The surface covered by this nanobody is a mostly helical patch on acyl carrier protein from Myxococcia, where nonpolar side chains lie among polar and charged ones. All structures and effects on binding here are computed, not measured, and may be mistaken.

Target sequence: MHTDEQIITLFKEAVKEVDTGTKVGDVTMATELSSLGLDSVMTMEVIGVMEEKLNIRFPDEDLATIKRMGDLAGLVRKLS

Starting nanobody: EVQLVESGGGLVQAGGSLRLSCVASGIPSPLLAMAWYRQPPGNERDWVATIFMGIGSAADSVKGRFTVSRDNAKNTLYLQMNSLEPEDTATYYCWDYSHKIWGQGTLVTVSS

Folding the sequences together gives this model.
């Protein structure tokens, strides 16, 4: 079971692993992922790092529906 | 069977625009990550643009001129190409990251 804060922390750690120069601002469950300044390649890499850290595989069809952090958090909880 | 079919290529004058389409079929749900690549005559296939989770990116050489987008209802990937230059002449391919498949390609020729 992961809390909202734990999922946000994991996401920020994943961004840092992908590119140490990229800084995401304040992130809440309502934050749209497209607003964070990540390009598509960085976003794919971030998702991959999260999969590795969580030891899960996000189904493509579920990822395709995600727009905001809360959607991602719900998917993490569903799969872990 | 998953298939990708590109269309929209053709002959266009420098400074012109084209919109390429890539229709995906044989899948039960929208593709998550897709890309455009291009192969200029006599050269290797080069990355052009990628879309993932609705977020696009493009190679530096085409940034600001080319825009990748996707219509999930139609299972169609688009590449809007503006301000075309002769060096953009290539066969354009779409690519699906999940199934690791290519389309057959559509030729774009930009004349000076």
């Amino acid at each position: 079971m992961h809390t909202d804060e734990q999922i946000i922390t994991l996401f920020k750690e994943a961004v840092k692993e992908v590119d140490t120069g990229t800084k995401v601002g304040d992130v809440t469950m309502a934050t749209e992922l497209s607003s964070l300044g990540l390009d598509s390649v960085m976003t794919m890499e971030v998702i991959g790092v999260m999969e590795e850290k969580l030891n899960i595989r996000f189904p493509d069809e579920d990822l395709a529906t995600i727009k905001r952090m809360g959607d991602l958090a719900g998917l993490v909880r569903k799969l872990s | 069977e998953v298939q990708l079919v590109e269309s929209g290529g053709g002959l266009v004058q420098a400074g012109g625009s084209l919109r390429l389409s890539c229709v995906a079929s044989g899948i039960p749900s929208p593709l998550l990550a897709m890309a455009w690549y291009r192969q200029p005559p006599g050269n290797e296939r080069d990355w052009v643009a990628t879309i993932f989770m609705g977020i696009g990116s493009a190679a530096d050489s085409v940034k600001g001129r080319f825009t990748v987008s996707r219509d999930n209802a139609k299972n169609t990937l688009y590449l809007q190409m503006n301000s075309l230059e002769p060096e953009d002449t290539a066969t354009y391919y779409c690519w699906d990251y999940s199934h690791k498949i290519w389309g057959q390609g559509t030729l774009v020729t930009v004349s000076s």

Numbering runs sequentially along each chain, without an antibody scheme. The binder's CDR2 lies against the target's Ser40, Thr43, Met44 and Ile47, while CDR1 and CDR3 meet near the target's Asp60. Every substitution is in the binder, and each candidate is built on and compared with the baseline, the best design so far.

Following S98R in CDR3, how does the binder compare with the starting design?

Prediction: It binds better. The binder's Ser98 hydrogen-bonds to the target's Asp60. Arginine makes a salt bridge there, packs against the target's Asp60 and Arg57, and hydrogen-bonds to its Phe58 backbone. These gains apparently outweigh the like charge of Arg57. This candidate becomes the baseline.

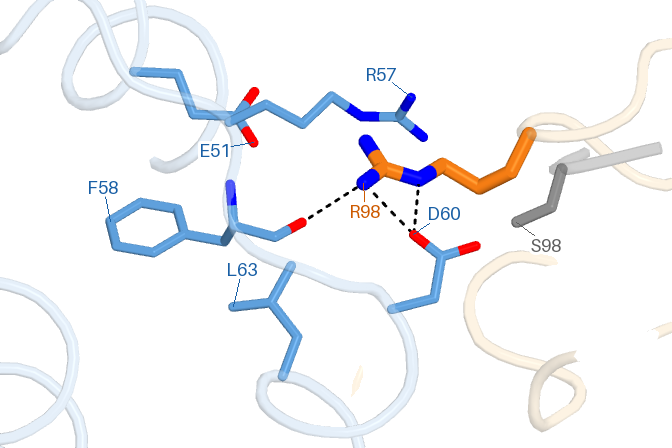
S98R near the target's Arg57, Phe58 and Asp60, with the old side chain gray, the new one orange and target residues blue. Dashes in these pictures mark polar contacts in a single prediction; a bond that most other predictions lack is treated as absent in the text.

What do S29T, G56A and Y97A do to the interaction with the target?

Prediction: They loosen it. In the baseline, the binder's Ser29 hydrogen-bonds to the target's Asp60, Gly56 grazes its Ser40, and Tyr97 rests on its Met44. Losing the tyrosine ring may be costly, but the candidate has no reliable pose, and the three effects cannot be separated. The baseline stays.

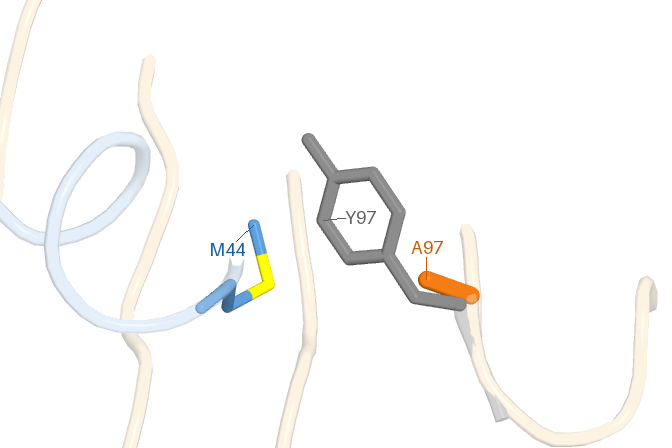
Y97A beside the target's Met44, overlaid on the earlier design's pose.

Do T50H and I55M, both in CDR2, make the association less stable?

Prediction: Yes, much less stable. The binder's Thr50 touches the target's Val41 and makes a backbone hydrogen bond to its Ser40, while Ile55 lies against the target's Asp39, Ser40 and Thr43. Histidine is bulkier and methionine longer, but without a dependable pose the cause is unclear. The pair is set aside.

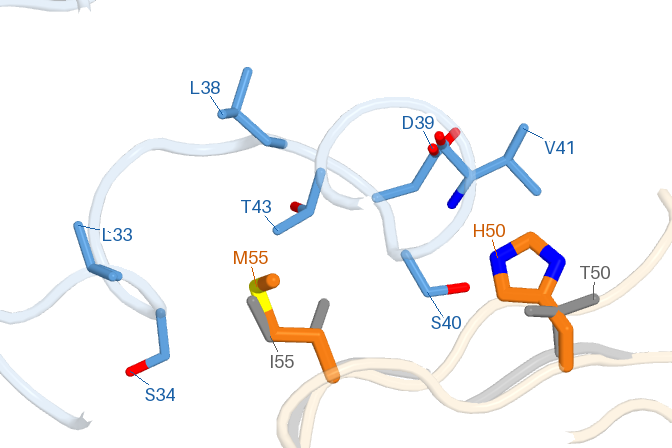
T50H and I55M near the target's Asp39, Ser40, Val41 and Thr43, overlaid on the earlier design's pose.

How would you characterise the impact of R98Y on the bound state?

Prediction: It is destabilised. Tyrosine still packs against the target's Asp60, but the salt bridge and the hydrogen bond to its Phe58 backbone disappear. Arginine outperforms both serine and tyrosine, suggesting that charge and reach matter more than bulk here. The binder keeps Arg98.

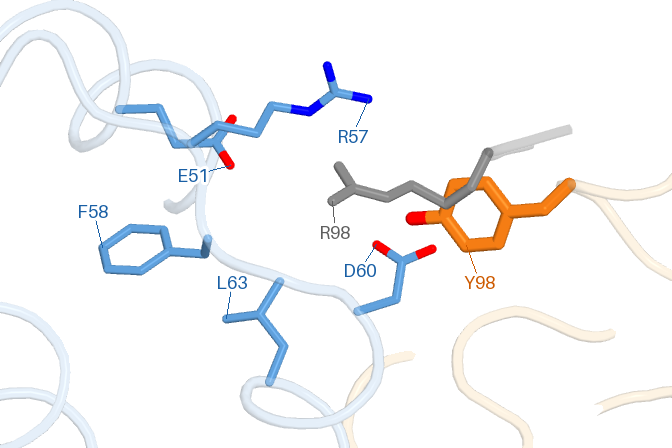
R98Y with the target's Arg57, Phe58 and Asp60.

Would G54D and H99R make this binder worse at binding or better?

Prediction: Better. The binder's Gly54 has no consistent partner, whereas aspartate forms a salt bridge with the target's Lys67. At position 99, arginine only brushes the target's Asp60, as histidine does. Both charges suit their neighbours, though neither is tested alone. Both are carried forward.

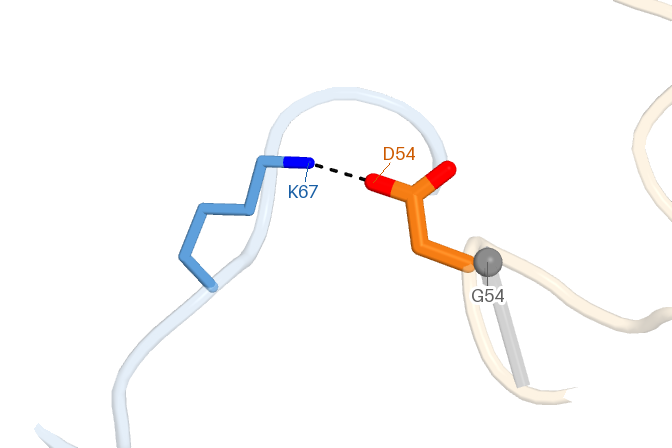
G54D beside the target's Lys67.

With L32F and S57N, how does binding compare with the baseline?

Prediction: It is weaker. In CDR1, phenylalanine covers the same target residues as leucine: Asp60, Leu63 and Ala64. In CDR2, asparagine still hydrogen-bonds to the target's Ser40, but the bond from the binder's own backbone at position 57 is lost. The larger side chains may fit less well, although the contacts say little. Neither is kept.

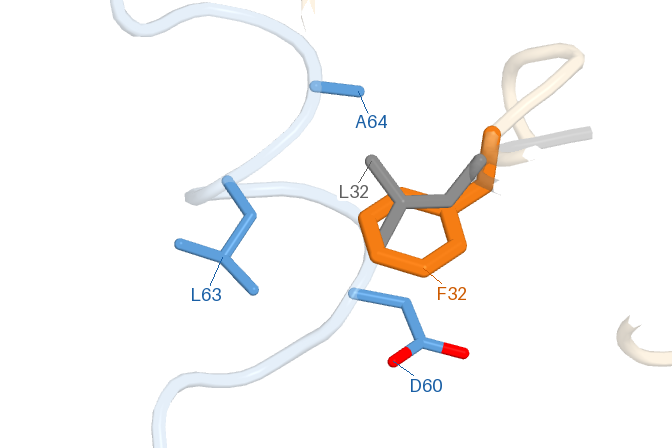
L32F against the target's Asp60, Leu63 and Ala64.

What does M53L do to the interaction?

Prediction: It loosens it greatly. The binder's Met53 nestles against the target's Leu63 and Ile66, and with leucine no trustworthy pose emerges. A branched side chain may be hard to accommodate among the present neighbours, including the binder's Leu32, which also touches Leu63. The baseline is unchanged.

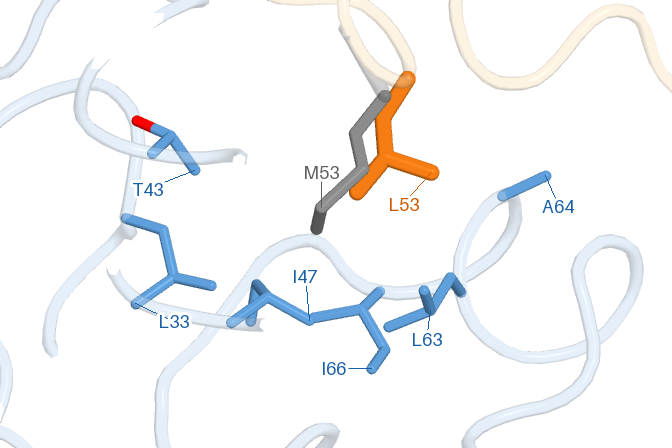
M53L near the target's Leu63 and Ile66, overlaid on the earlier design's pose.

Does combining P30D and F52E make the association less stable?

Prediction: Yes, by a large margin. The binder's Pro30 sits against the target's Asp60, Glu61 and Ala64, and Phe52 covers its Ser40, Thr43, Met44 and Ile47. No convincing pose remains. One new acid would face acidic neighbours and the other a largely nonpolar surface, so either could be responsible. Both are dropped.

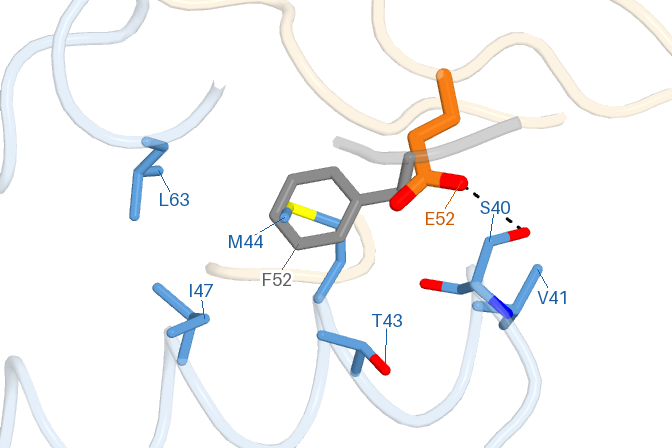
F52E with the target's Ser40, Thr43, Met44 and Ile47.

What is the impact of F52I and I55T on the bound state?

Prediction: It is destabilised. The pose shifts, and the binder's Ile52 touches the target's Ser40, Val41 and Met44, giving up the ring's contacts with Thr43 and Ile47. The binder's Thr55 finds no lasting partner, where isoleucine spans the target's Ser34, Asp39, Ser40 and Thr43. The smaller pair probably covers this helix too sparsely. The baseline stands.

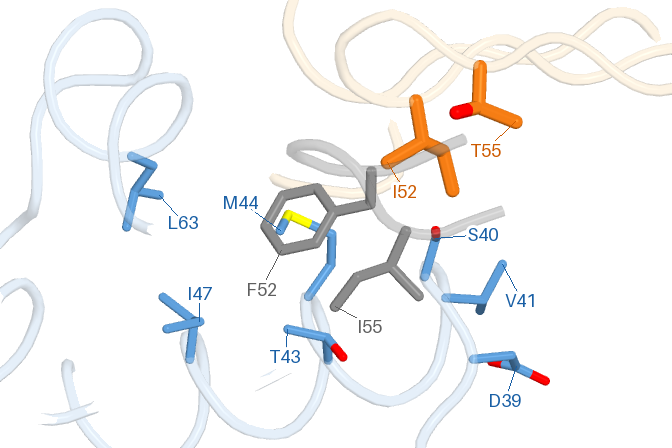
F52I and I55T around the target's Ser40, Val41, Thr43, Met44 and Ile47.

Would I51V and Y97D leave the binder worse at binding or better?

Prediction: Worse. Valine, like isoleucine, hardly meets the target's Ser40. Aspartate at position 97 stays against the target's Met44, but a small charged group is plausibly a poorer partner for methionine than an aromatic ring. The binder's Asp54 also loses its salt bridge to the target's Lys67. Neither substitution is retained.

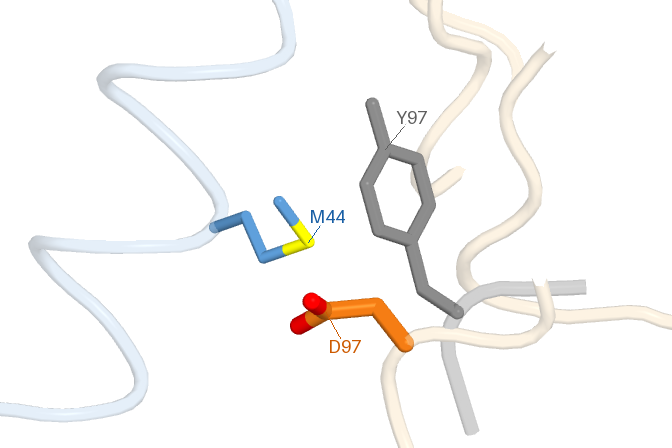
Y97D next to the target's Met44.

Following L32V, M53L and I55M, how does the binder compare with the baseline?

Prediction: It binds better. The binder's Val32 keeps the target's Asp60 and Ala64 but withdraws from its Leu63, which Leu53 touches while giving up Ile66. The binder's Met55 lies along the target's Ser34, Ser40 and Thr43, and Arg98 gains a salt bridge to the target's Glu51. Since M53L alone is predicted to be very damaging, context matters: perhaps valine makes room for leucine. All three enter the baseline.

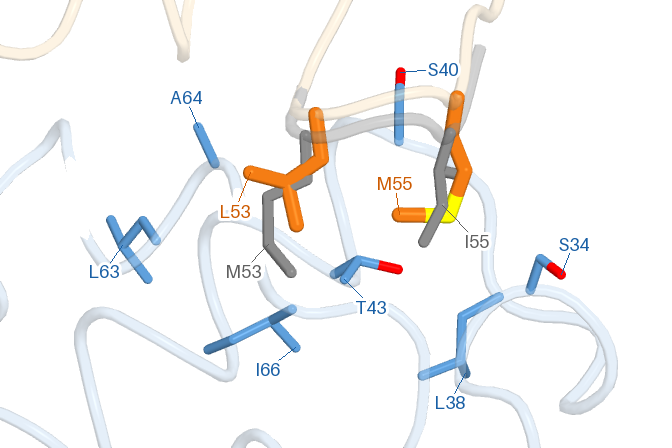
M53L and I55M with the target's Ser34, Ser40, Thr43, Leu63 and Ile66.

What do F52Y and Y97H do to the interaction?

Prediction: They loosen it. Tyrosine at 52 meets the same target residues as phenylalanine, and histidine at 97 remains on the target's Met44, while the binder's Val32 slips off the target's Ala64. More polar rings may suit this nonpolar patch less well, but the contacts do not settle it. The baseline holds.

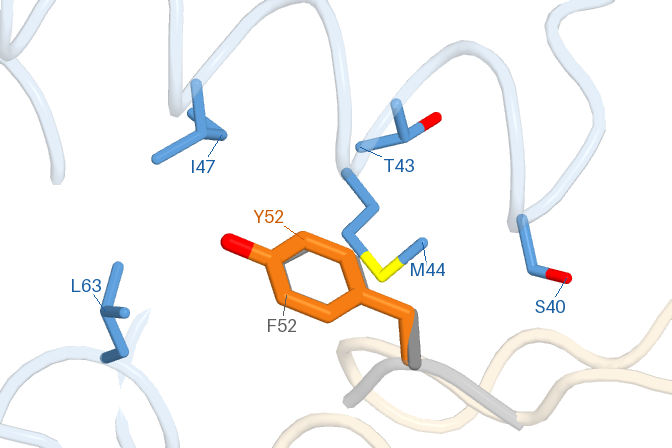
F52Y over the target's Ser40, Thr43, Met44 and Ile47.

Does M55I make the association less stable?

Prediction: Yes, it becomes less stable. Isoleucine keeps methionine's target partners and adds Asp39, while the binder's Arg98 stops packing on the target's Arg57. This single reversal supports methionine in this setting, possibly because an unbranched chain settles more easily along the surface. The binder keeps Met55.

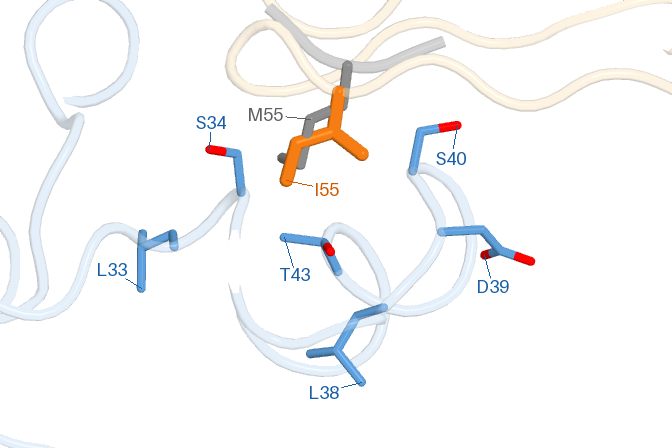
M55I beside the target's Ser34, Asp39, Ser40 and Thr43.

How would you describe the effect of T50H and G56I on the bound state?

Prediction: It is stabilised. Histidine replaces threonine's backbone hydrogen bond to the target's Ser40 with one from its side chain, and extends the packing from Val41 to Ser40 and Met44. The binder's Ile56, like glycine, only skims Ser40, but its Ser57 gains a hydrogen bond to that target residue's backbone. T50H is also part of an earlier pair with much weaker predicted binding, so any benefit seems to depend on its surroundings. Both substitutions are carried forward.

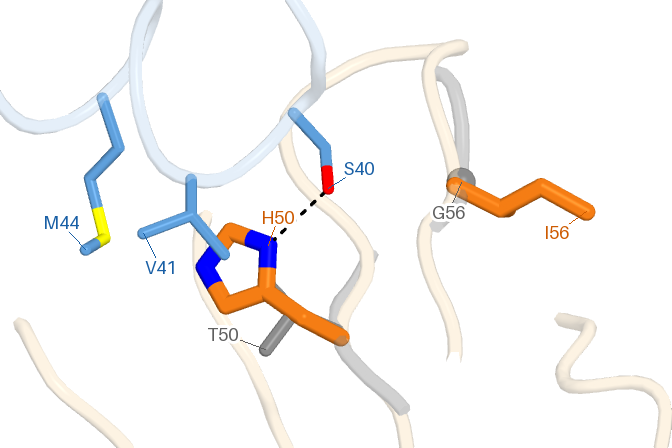
T50H and G56I near the target's Ser40, Val41 and Met44.

Would V32L make binding worse or better?

Prediction: Worse. Leucine retains the target's Asp60 and Ala64 and regains its Leu63, so touching more of the target is no guarantee of improvement. The result fits the idea that leucines at binder positions 32 and 53 crowd each other around Leu63. Valine stays.

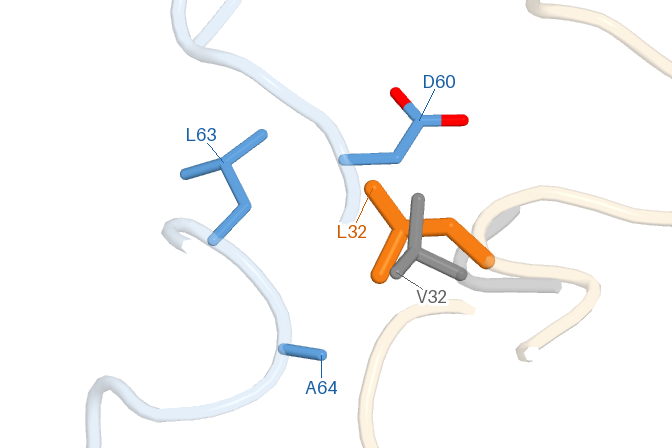
V32L against the target's Asp60, Leu63 and Ala64.

After F52S, how does the binder compare with the baseline?

Prediction: It binds far worse. Serine is too small to replace the ring spanning the target's Ser40, Thr43, Met44 and Ile47, and the candidate cannot be placed with confidence. This lone substitution points to the binder's Phe52 as an anchor, and it is retained.

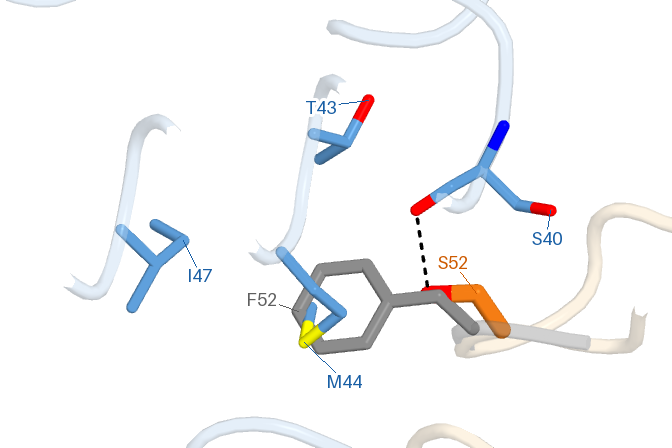
F52S with the target's Ser40, Thr43, Met44 and Ile47.

What do H50T, M55I and S57D do to the interaction?

Prediction: They loosen it greatly. Threonine loses histidine's hydrogen bond to the target's Ser40 and its contact with Met44, while isoleucine meets the same residues as methionine. The binder's Asp57 still hydrogen-bonds to the target's Ser40 but brings a negative charge close to its Asp39. Repulsion and lost packing probably add to the cost already seen for M55I. The baseline remains.

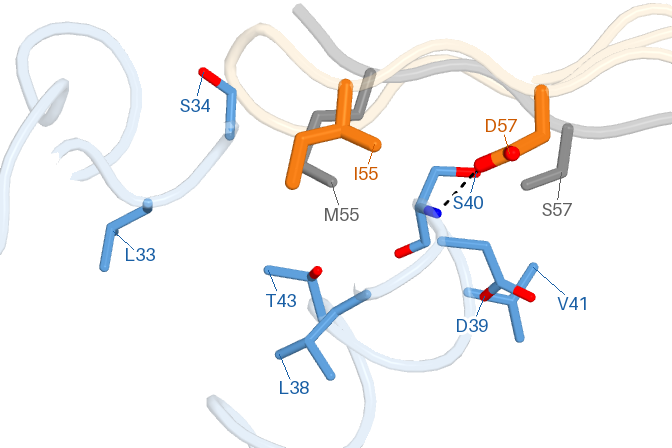
M55I and S57D near the target's Ser34, Asp39, Ser40 and Thr43.

The best design overall carries L32V, T50H, M53L, G54D, I55M, G56I, S98R and H99R. It is predicted to bind far better than the start, with a confidently modelled interface.

Final nanobody: EVQLVESGGGLVQAGGSLRLSCVASGIPSPLVAMAWYRQPPGNERDWVAHIFLDMISAADSVKGRFTVSRDNAKNTLYLQMNSLEPEDTATYYCWDYRRKIWGQGTLVTVSS

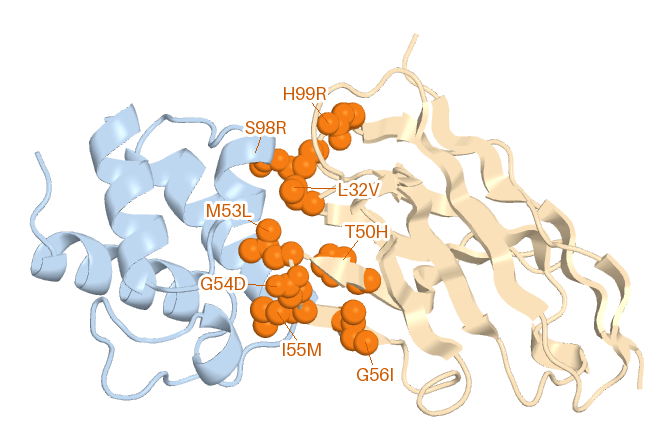
The final complex, with the target pale blue, the binder pale orange and side chains that differ from the start as orange spheres.

The predictions favor a binder that covers the target's helix from Ser40 to Ile47 with phenylalanine at position 52, flanked by tyrosine at 97 on Met44 and methionine at 55 along Ser34 and Thr43. The target's Ser40 is served by hydrogen bonds from serine at 57 and, in this setting, histidine at 50. Near the target's Leu63 and Ala64, the favored nonpolar pairing is a compact valine at 32 with leucine at 53.

The target's acidic side calls for a long, positive side chain at 98, where arginine bridges Glu51 and Asp60. The binder's Arg99 also pairs with Asp60 in the final model, whereas its Asp54 shows no steady bridge to the target's Lys67.

The predictions argue against shrinking the ring at 52, pairing leucines at 32 and 53, and, less directly, placing acids near the target's Asp39, Asp60 or Met44. Positions 32, 50, 53 and 55 are best chosen together, since the same substitution can fare differently among different neighbours.